Q: What surface of the target does the binder cover?

A: The target is a helix-hairpin-helix domain-containing protein from Actinomycetota. The binder, a nanobody, covers a mostly helical surface and a short connecting loop, where charged side chains mix with nonpolar ones. The structures are computed rather than measured, and so is every change in binding, which comes from how a structure prediction model rates each variant's interface.

Q: These are the starting sequences, numbered sequentially along each chain rather than by an antibody scheme.

Target: MKKPKKSNQDLDISQAELDRYESLDREWREYGISAPARRALVDAKLYKVSDLRKISQSDLEDLHGMGKSAVARLKVLMNAKKIKFLP

Binder: QVQLQESGGGLVQPGGSLRLSCAASGLTFTGVTASWYRQAPGKERELVATTFGPDGITQYADSVKGRFTISRDNAKNTVSLQMNSLKPEDTAVYYCNLKRYYYYGSEEYWGQGTQVTVSS

In silico complex, binder last:
């Protein structure tokens, strides 16, 4: 049985992580959400507009990478789809 | 090379209507967020209307709600702004704006503007 020599230490975690975000953030890209905000949403396990029911407004605003313009866009989108934050 | 051409501006009496059009060349229009901005003399440029998302969600400034309607035609690469019940305070240069989001960033384009003047 061959042991991998240093292969685990040289993993391209960055490329694998980029591929993961790209596969998960499509709906956010379609609605024009900025890259930092899309990463924040995916890290919080929010992949669809309907998932915003799972978070409060204050918690959303506190996510790292969630800027004011992104929050404003998300609120317009939520209103159009009749989705509300957690109380 | 992406180019935006606005048209439809002009002089109109209060209560009148105008329809602005913005034709885009050099890009695929699907997947872009399309907006109209305006700037009156001595004031900052402000968002008037935007349409975004695959289902065409719209957003309007409070001052134009119920009077202005943004629409888009992806086949013709155009976005339009129907402006009804115009008021003197609507007088401004109107700018077309297109923005596309990629995973790594965004592209943003502006037209040169078209003058709308509402005066009796």
């Amino acid at each position: 049985m061959k042991k991998p020599k240093k292969s685990n230490q040289d993993l391209d975690i960055s490329q694998a992580e980029l591929d993961r975000y790209e596969s998960l953030d499509r709906e956010w890209r379609e609605y024009g959400i900025s890259a930092p905000a899309r990463r924040a949403l995916v890290d919080a396990k929010l992949y669809k507009v309907s998932d915003l029911r799972k978070i409060s407004q204050s918690d959303l605003e506190d996510l790292h990478g969630m800027g004011k313009s992104a929050v404003a866009r998300l609120k317009v989108l939520m209103n159009a789809k009749k989705i509300k934050f957690l109380p | 090379q992406v180019q935006l051409q606005e048209s439809g501006g002009g002089l109109v009496q209060p209560g009148g209507s105008l329809r602005l059009s913005c034709a885009a060349s050099g890009l695929t229009f699907t997947g872009v967020t399309a907006s109209w901005y305006r700037q009156a003399p001595g004031k900052e440029r402000e968002l008037v209307a935007t349409t975004f998302g695959p289902d065409g969600i719209t957003q309007y400034a409070d001052s134009v709600k119920g009077r202005f309607t943004i629409s888009r035609d992806n086949a013709k690469n155009t976005v339009s702004l129907q402006m009804n019940s115009l008021k003197p305070e609507d007088t401004a240069v109107y700018y077309c704006n297109l923005k596309r989001y990629y995973y790594y960033g965004s592209e943003e384009y502006w037209g040169q503007g078209t003058q709308v003047t509402v005066s009796s």

How do they meet?

A: The binder's CDR2 loop lies against target Y31, R73, V76, A80 and K81. Its CDR3 loop reaches target L18, Y21, R38 and the loop from G32 to S34.

Q: The first candidate is Q59->M, in CDR2. How does it fare?

A: Predicted binding is about unchanged. Methionine rests against target V76 just as glutamine does, so the less polar side chain brings no evident advantage. Elsewhere, binder T33 gains a hydrogen bond to target R73, while binder Y103 leaves target Y21. Q59 stays.

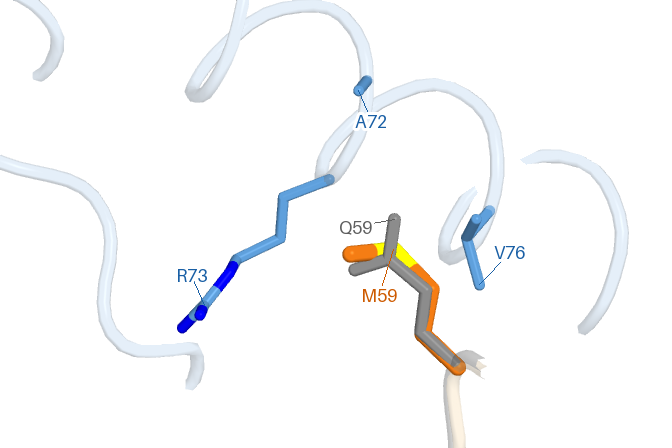
Q59->M near target A72, R73 and V76, with the old binder laid onto the new pose, the old side chain gray, the new one orange and target residues blue. Each close-up shows one of several predicted models, with close polar atoms joined by dashes; the text follows the consensus of the predictions, so the two can differ.

Q: What about D55->L, also in CDR2?

A: It comes out far behind in the prediction. The aspartate lies against target Y31, hydrogen-bonds to it and forms a salt bridge with target K81. Leucine can make neither polar interaction, which may be why the model cannot place this variant reliably. D55 is kept.

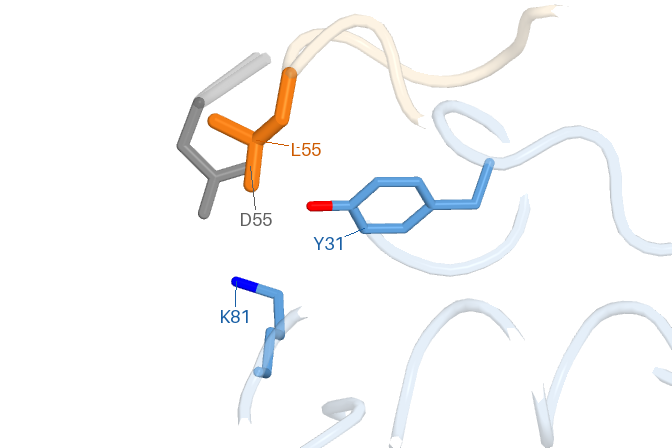
D55->L with target Y31 and K81.

Q: And I57->Y, in the same loop?

A: This replacement is predicted to diminish binding. Isoleucine sits against the small, nonpolar A80 of the target. A long aromatic side chain may fit poorly there, but the variant's placement is too uncertain to tell. I57 remains.

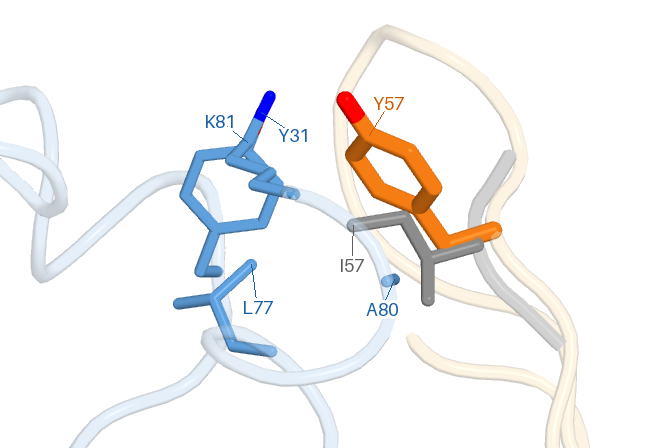
I57->Y laid onto the earlier design's pose, with target Y31, L77, A80 and K81.

Q: What does G31->F do in CDR1?

A: It is predicted to boost binding greatly. Glycine makes no lasting contact, whereas phenylalanine settles against target R26, R29 and E30. Those residues are charged, but their side chains have hydrocarbon stems that a ring can cover. That added surface probably outweighs the contact lost between binder Y103 and target Y21. This becomes the best design so far.

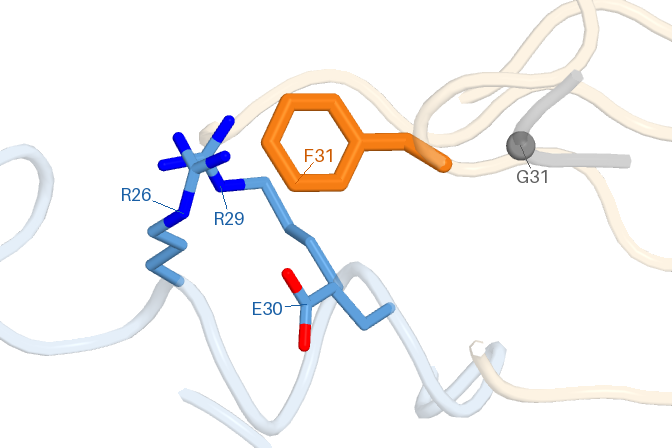
G31->F with target R26, R29 and E30.

Q: With F31 in place, how does F52->Y in CDR2 compare?

A: The prediction puts it about level with the best design so far. Either ring lies against target Y31, R73 and L77, and the added hydroxyl finds no hydrogen-bond partner. Binder P54 loses touch with target Y31. F52 is retained.

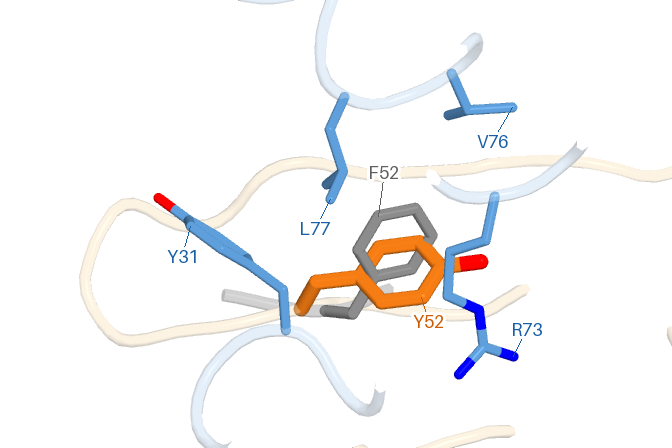
F52->Y with target Y31, R73, V76 and L77.

Q: What happens with G105->K, in CDR3?

A: Predicted binding hardly moves. Glycine only grazes target A35 and R38, and lysine makes no persistent contact, so little seems to be gained or lost. G105 stays.

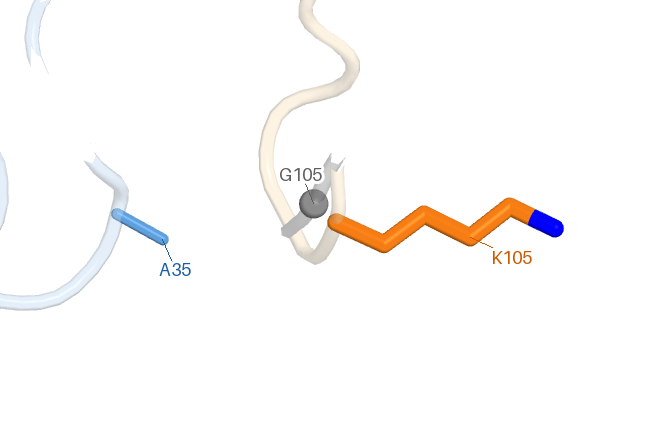
G105->K with target A35.

Q: How about Y101->F, in the same loop?

A: It comes out neither ahead nor behind in the prediction. Phenylalanine keeps the contacts with target R29, G32 and I33 but lacks tyrosine's hydrogen bond to the backbone of target G32. That bond therefore seems dispensable in this design. Y101 is kept.

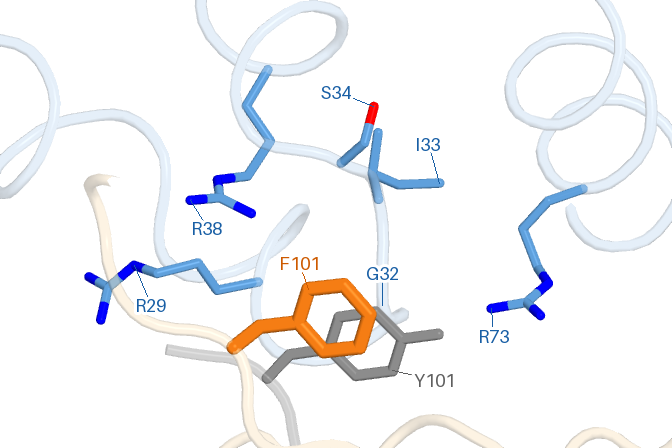
Y101->F with target R29, G32, I33, S34, R38 and R73.

Q: And the same replacement farther along CDR3, Y104->F?

A: Binding is predicted to stay much the same. Tyrosine brushes target K3, A35 and R38, while phenylalanine lies against target P4, K5 and K6. That stretch near the start of the chain may be too flexible to offer much grip. Y104 remains.

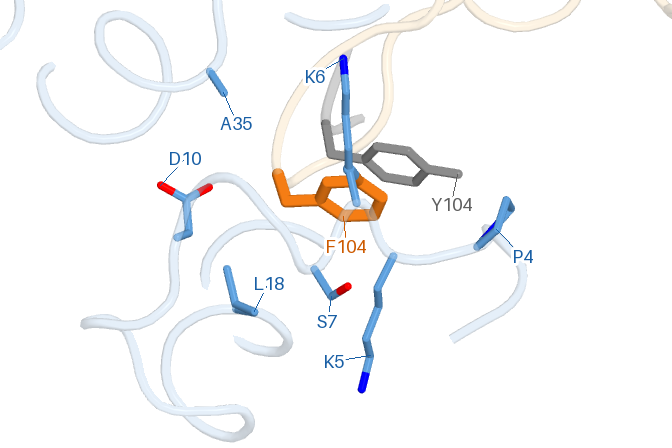
Y104->F with target P4, K5, K6, S7, D10, L18 and A35.

Q: What does Y103->R bring to CDR3?

A: It comes out ahead in the prediction. Like tyrosine, arginine lies against target E22 and hydrogen-bonds through its backbone to target R38. It also forms a salt bridge with that glutamate, a likely source of the gain.

Other contacts shift too. Binder T33 hydrogen-bonds to target R73, binder F52 reaches target V76, and binder Y101 trades its packing against target R29 for a backbone hydrogen bond. Binder G53 loses its backbone bond to target E30. The best design so far now carries G31->F + Y103->R.

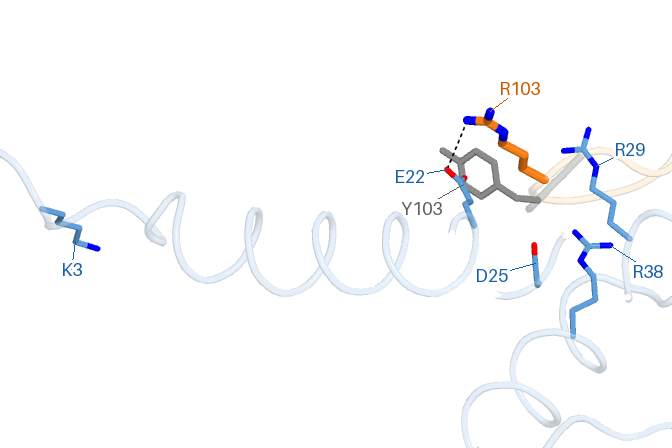
Y103->R with target K3, E22, D25, R29 and R38.

Q: How does Q59->M fare on this background?

A: Here it is predicted to diminish binding sharply. Methionine still touches target V76, but binder F31 loses target R26, and binder Y101 loses its backbone bond to target R29. The local contact does not explain why a replacement that was neutral earlier is now costly. Q59 is retained.

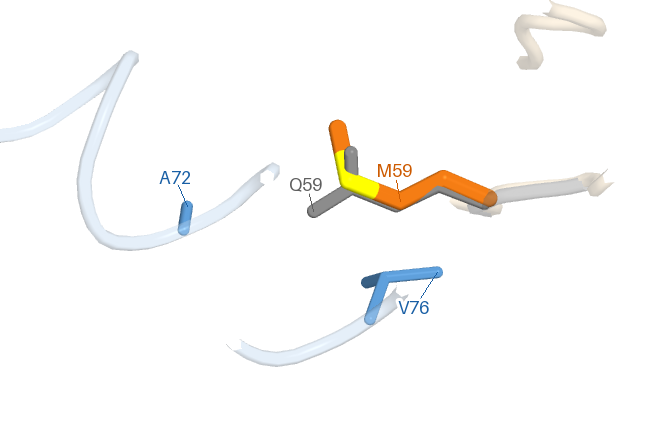
Q59->M near target A72 and V76, with the old binder laid onto the new pose.

Q: And F52->Y on the same background?

A: It falls far behind in the prediction. Phenylalanine touches target Y31, R73, V76 and L77, whereas tyrosine keeps only Y31 and R73. Binder T33, P54 and Y101 also lose contacts, and new ones from binder G53, Y101 and R103 apparently do not compensate. Since tyrosine was tolerated when it kept target L77, the hydroxyl may be costly only when the ring gives up its nonpolar neighbours. F52 stays.

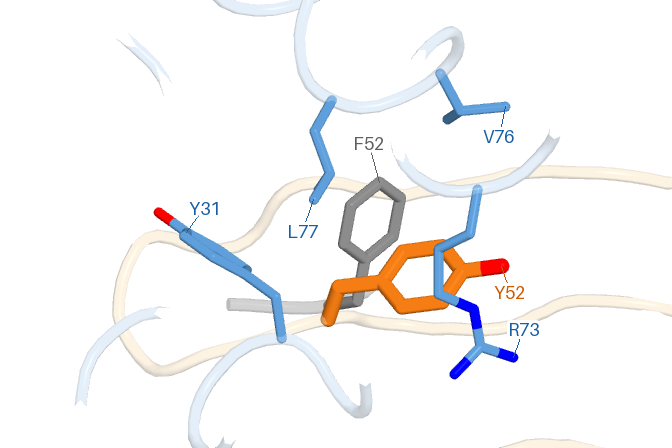
F52->Y with target Y31, R73, V76 and L77.

Q: What is the result of P54->K, in CDR2?

A: Predicted binding is greatly diminished. Proline nestles against target E30 and Y31 and restricts the shape of its own loop. Lysine might seem suited to the nearby glutamate, yet the model finds no dependable arrangement for this variant. Losing proline's compact, rigid ring is a plausible cause. P54 is kept.

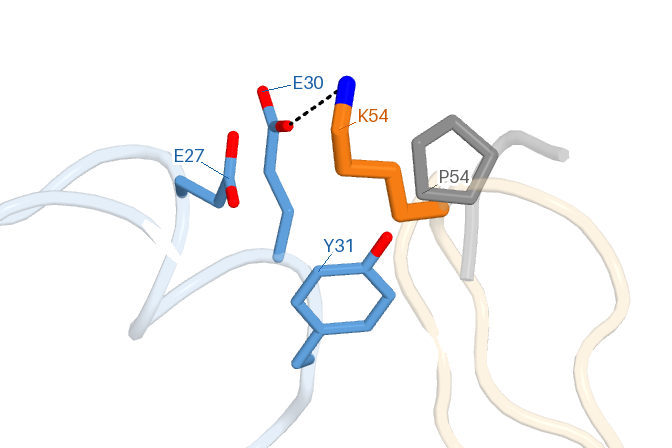
P54->K with target E27, E30 and Y31.

Q: What about Y101->Q, in CDR3?

A: The prediction shows little difference. Tyrosine lies along target G32, I33 and S34, with hydrogen bonds to target R29 and G32. Glutamine keeps only a contact with G32 but adds a hydrogen bond to target R38, which may offset the losses. Y101 remains.

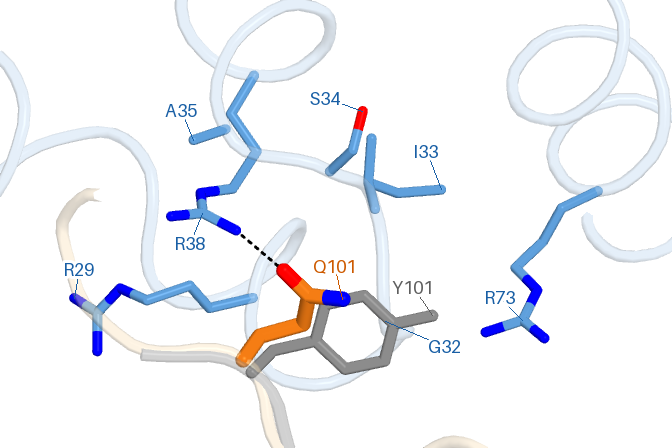
Y101->Q with target R29, G32, I33, S34, A35, R38 and R73.

Q: And its neighbour, Y102->D?

A: This candidate is predicted to boost binding. Both residues hydrogen-bond to target R38 through the backbone, so the direct contact does not explain the gain. A negative charge may suit the nearby target arginines, although no salt bridge appears.

Elsewhere, binder G53 regains its backbone bond to target E30, binder R103 reaches target L18, and binder Y101 returns to packing against target R29 in place of hydrogen-bonding to it. Binder T33 and F52 let go of target R73 and V76, respectively. D102 joins F31 and R103 in the best design so far.

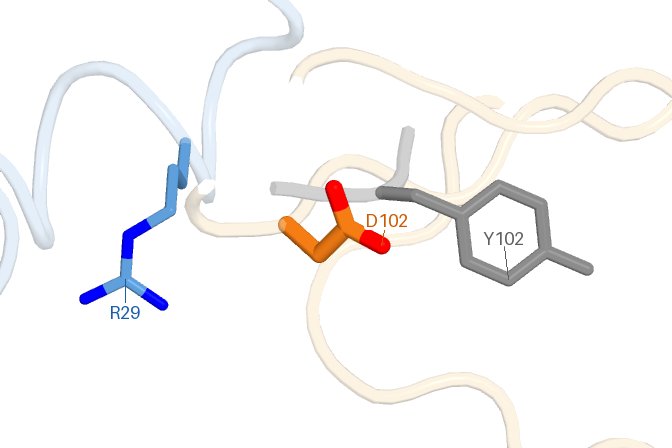
Y102->D with target R29.

Q: How does P54->V do in CDR2?

A: It lands far behind in the prediction. Proline sits against target E30 and Y31, but valine only skims E30. Binder Q59 also loses target V76, though binder T33 gains a hydrogen bond to target R73. With both lysine and valine faring poorly, proline's particular shape seems to matter more than simply being nonpolar. P54 stays.

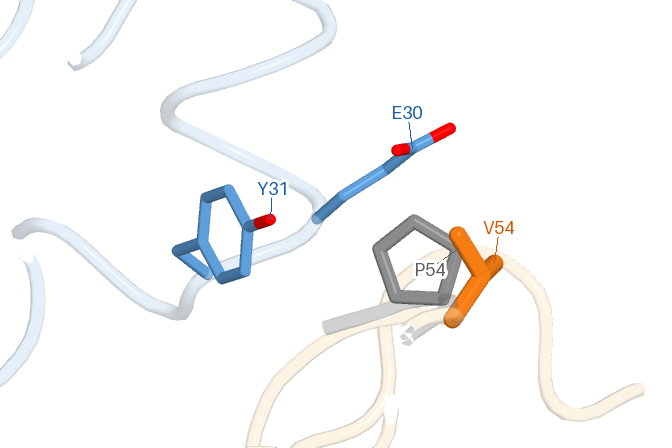
P54->V with target E30 and Y31.

Q: What does G105->I do in CDR3?

A: A large drop in binding is predicted. Glycine lightly touches target N8, A35 and R38, while isoleucine just brushes target K5. The backbone bond to target R38 passes from binder D102 to binder R103, which loses target L18, and binder Y101 loses its bond to target G32. Lysine was tolerated in an earlier design, so glycine is not always required. Isoleucine's branching next to the backbone may distort the loop, or this version of CDR3 may be less forgiving. G105 is retained.

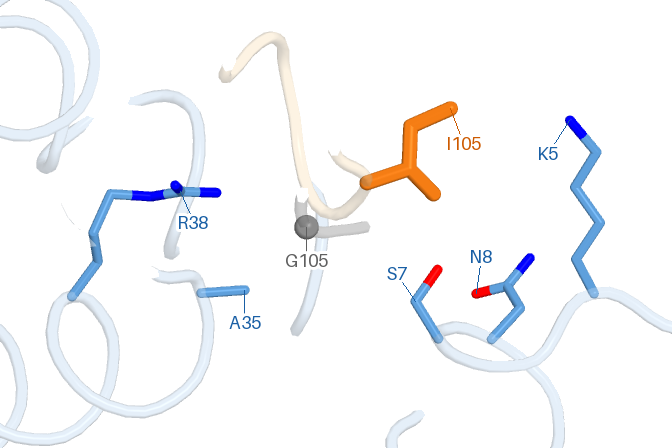
G105->I with target K5, S7, N8, A35 and R38.

Q: And G53->F, in CDR2?

A: It comes out well behind in the prediction, by a wide margin. Glycine's backbone hydrogen-bonds to the backbone of target E30, a close approach that probably leaves little room for a ring. The model gives no trustworthy placement for the variant, so crowding remains an inference. G53 is kept.

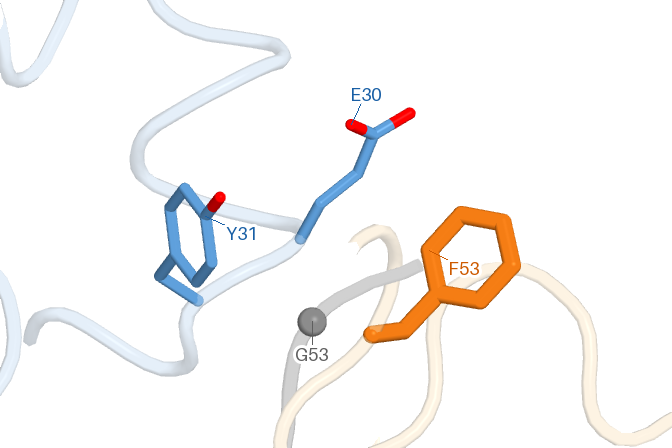
G53->F with target E30 and Y31.

Q: Which design is best overall?

A: The one carrying G31->F + Y102->D + Y103->R. It comes out far ahead of the start in the prediction, and its interface is modelled with confidence.

Final binder: QVQLQESGGGLVQPGGSLRLSCAASGLTFTFVTASWYRQAPGKERELVATTFGPDGITQYADSVKGRFTISRDNAKNTVSLQMNSLKPEDTAVYYCNLKRYDRYGSEEYWGQGTQVTVSS

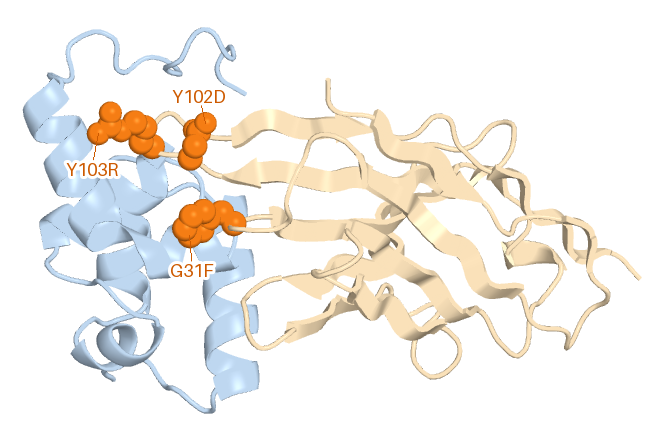
The whole final complex, with the target pale blue, the binder pale orange and the side chains that differ from the start as orange spheres.

Q: What does this target want from a binder?

A: The predictions favor an aromatic ring at binder position 31, covering the stems of target R26, R29 and E30. In CDR3 they favor arginine at 103, which in the final model touches target L18 and forms salt bridges with target D19 and E22. Aspartate is preferred to tyrosine at binder position 102, beside target R38, for less certain reasons.

In CDR2 they favor keeping what is there. Binder F52 supplies a nonpolar ring against target Y31, R73 and L77, while binder G53 and P54 fit closely around target E30 and Y31. Binder D55 offers a carboxylate to target Y31 and K81, binder I57 an aliphatic side chain to target L77 and A80, and binder Q59 rests on target V76.

Binder position 101 tolerates phenylalanine or glutamine, and 104 tolerates phenylalanine. The predictions argue against a bulky ring at binder position 53 or 57, lysine or valine at 54, leucine at 55 and isoleucine at 105. They also disfavor Q59->M and F52->Y, which look harmless in earlier designs but are costly once binder R103 is present.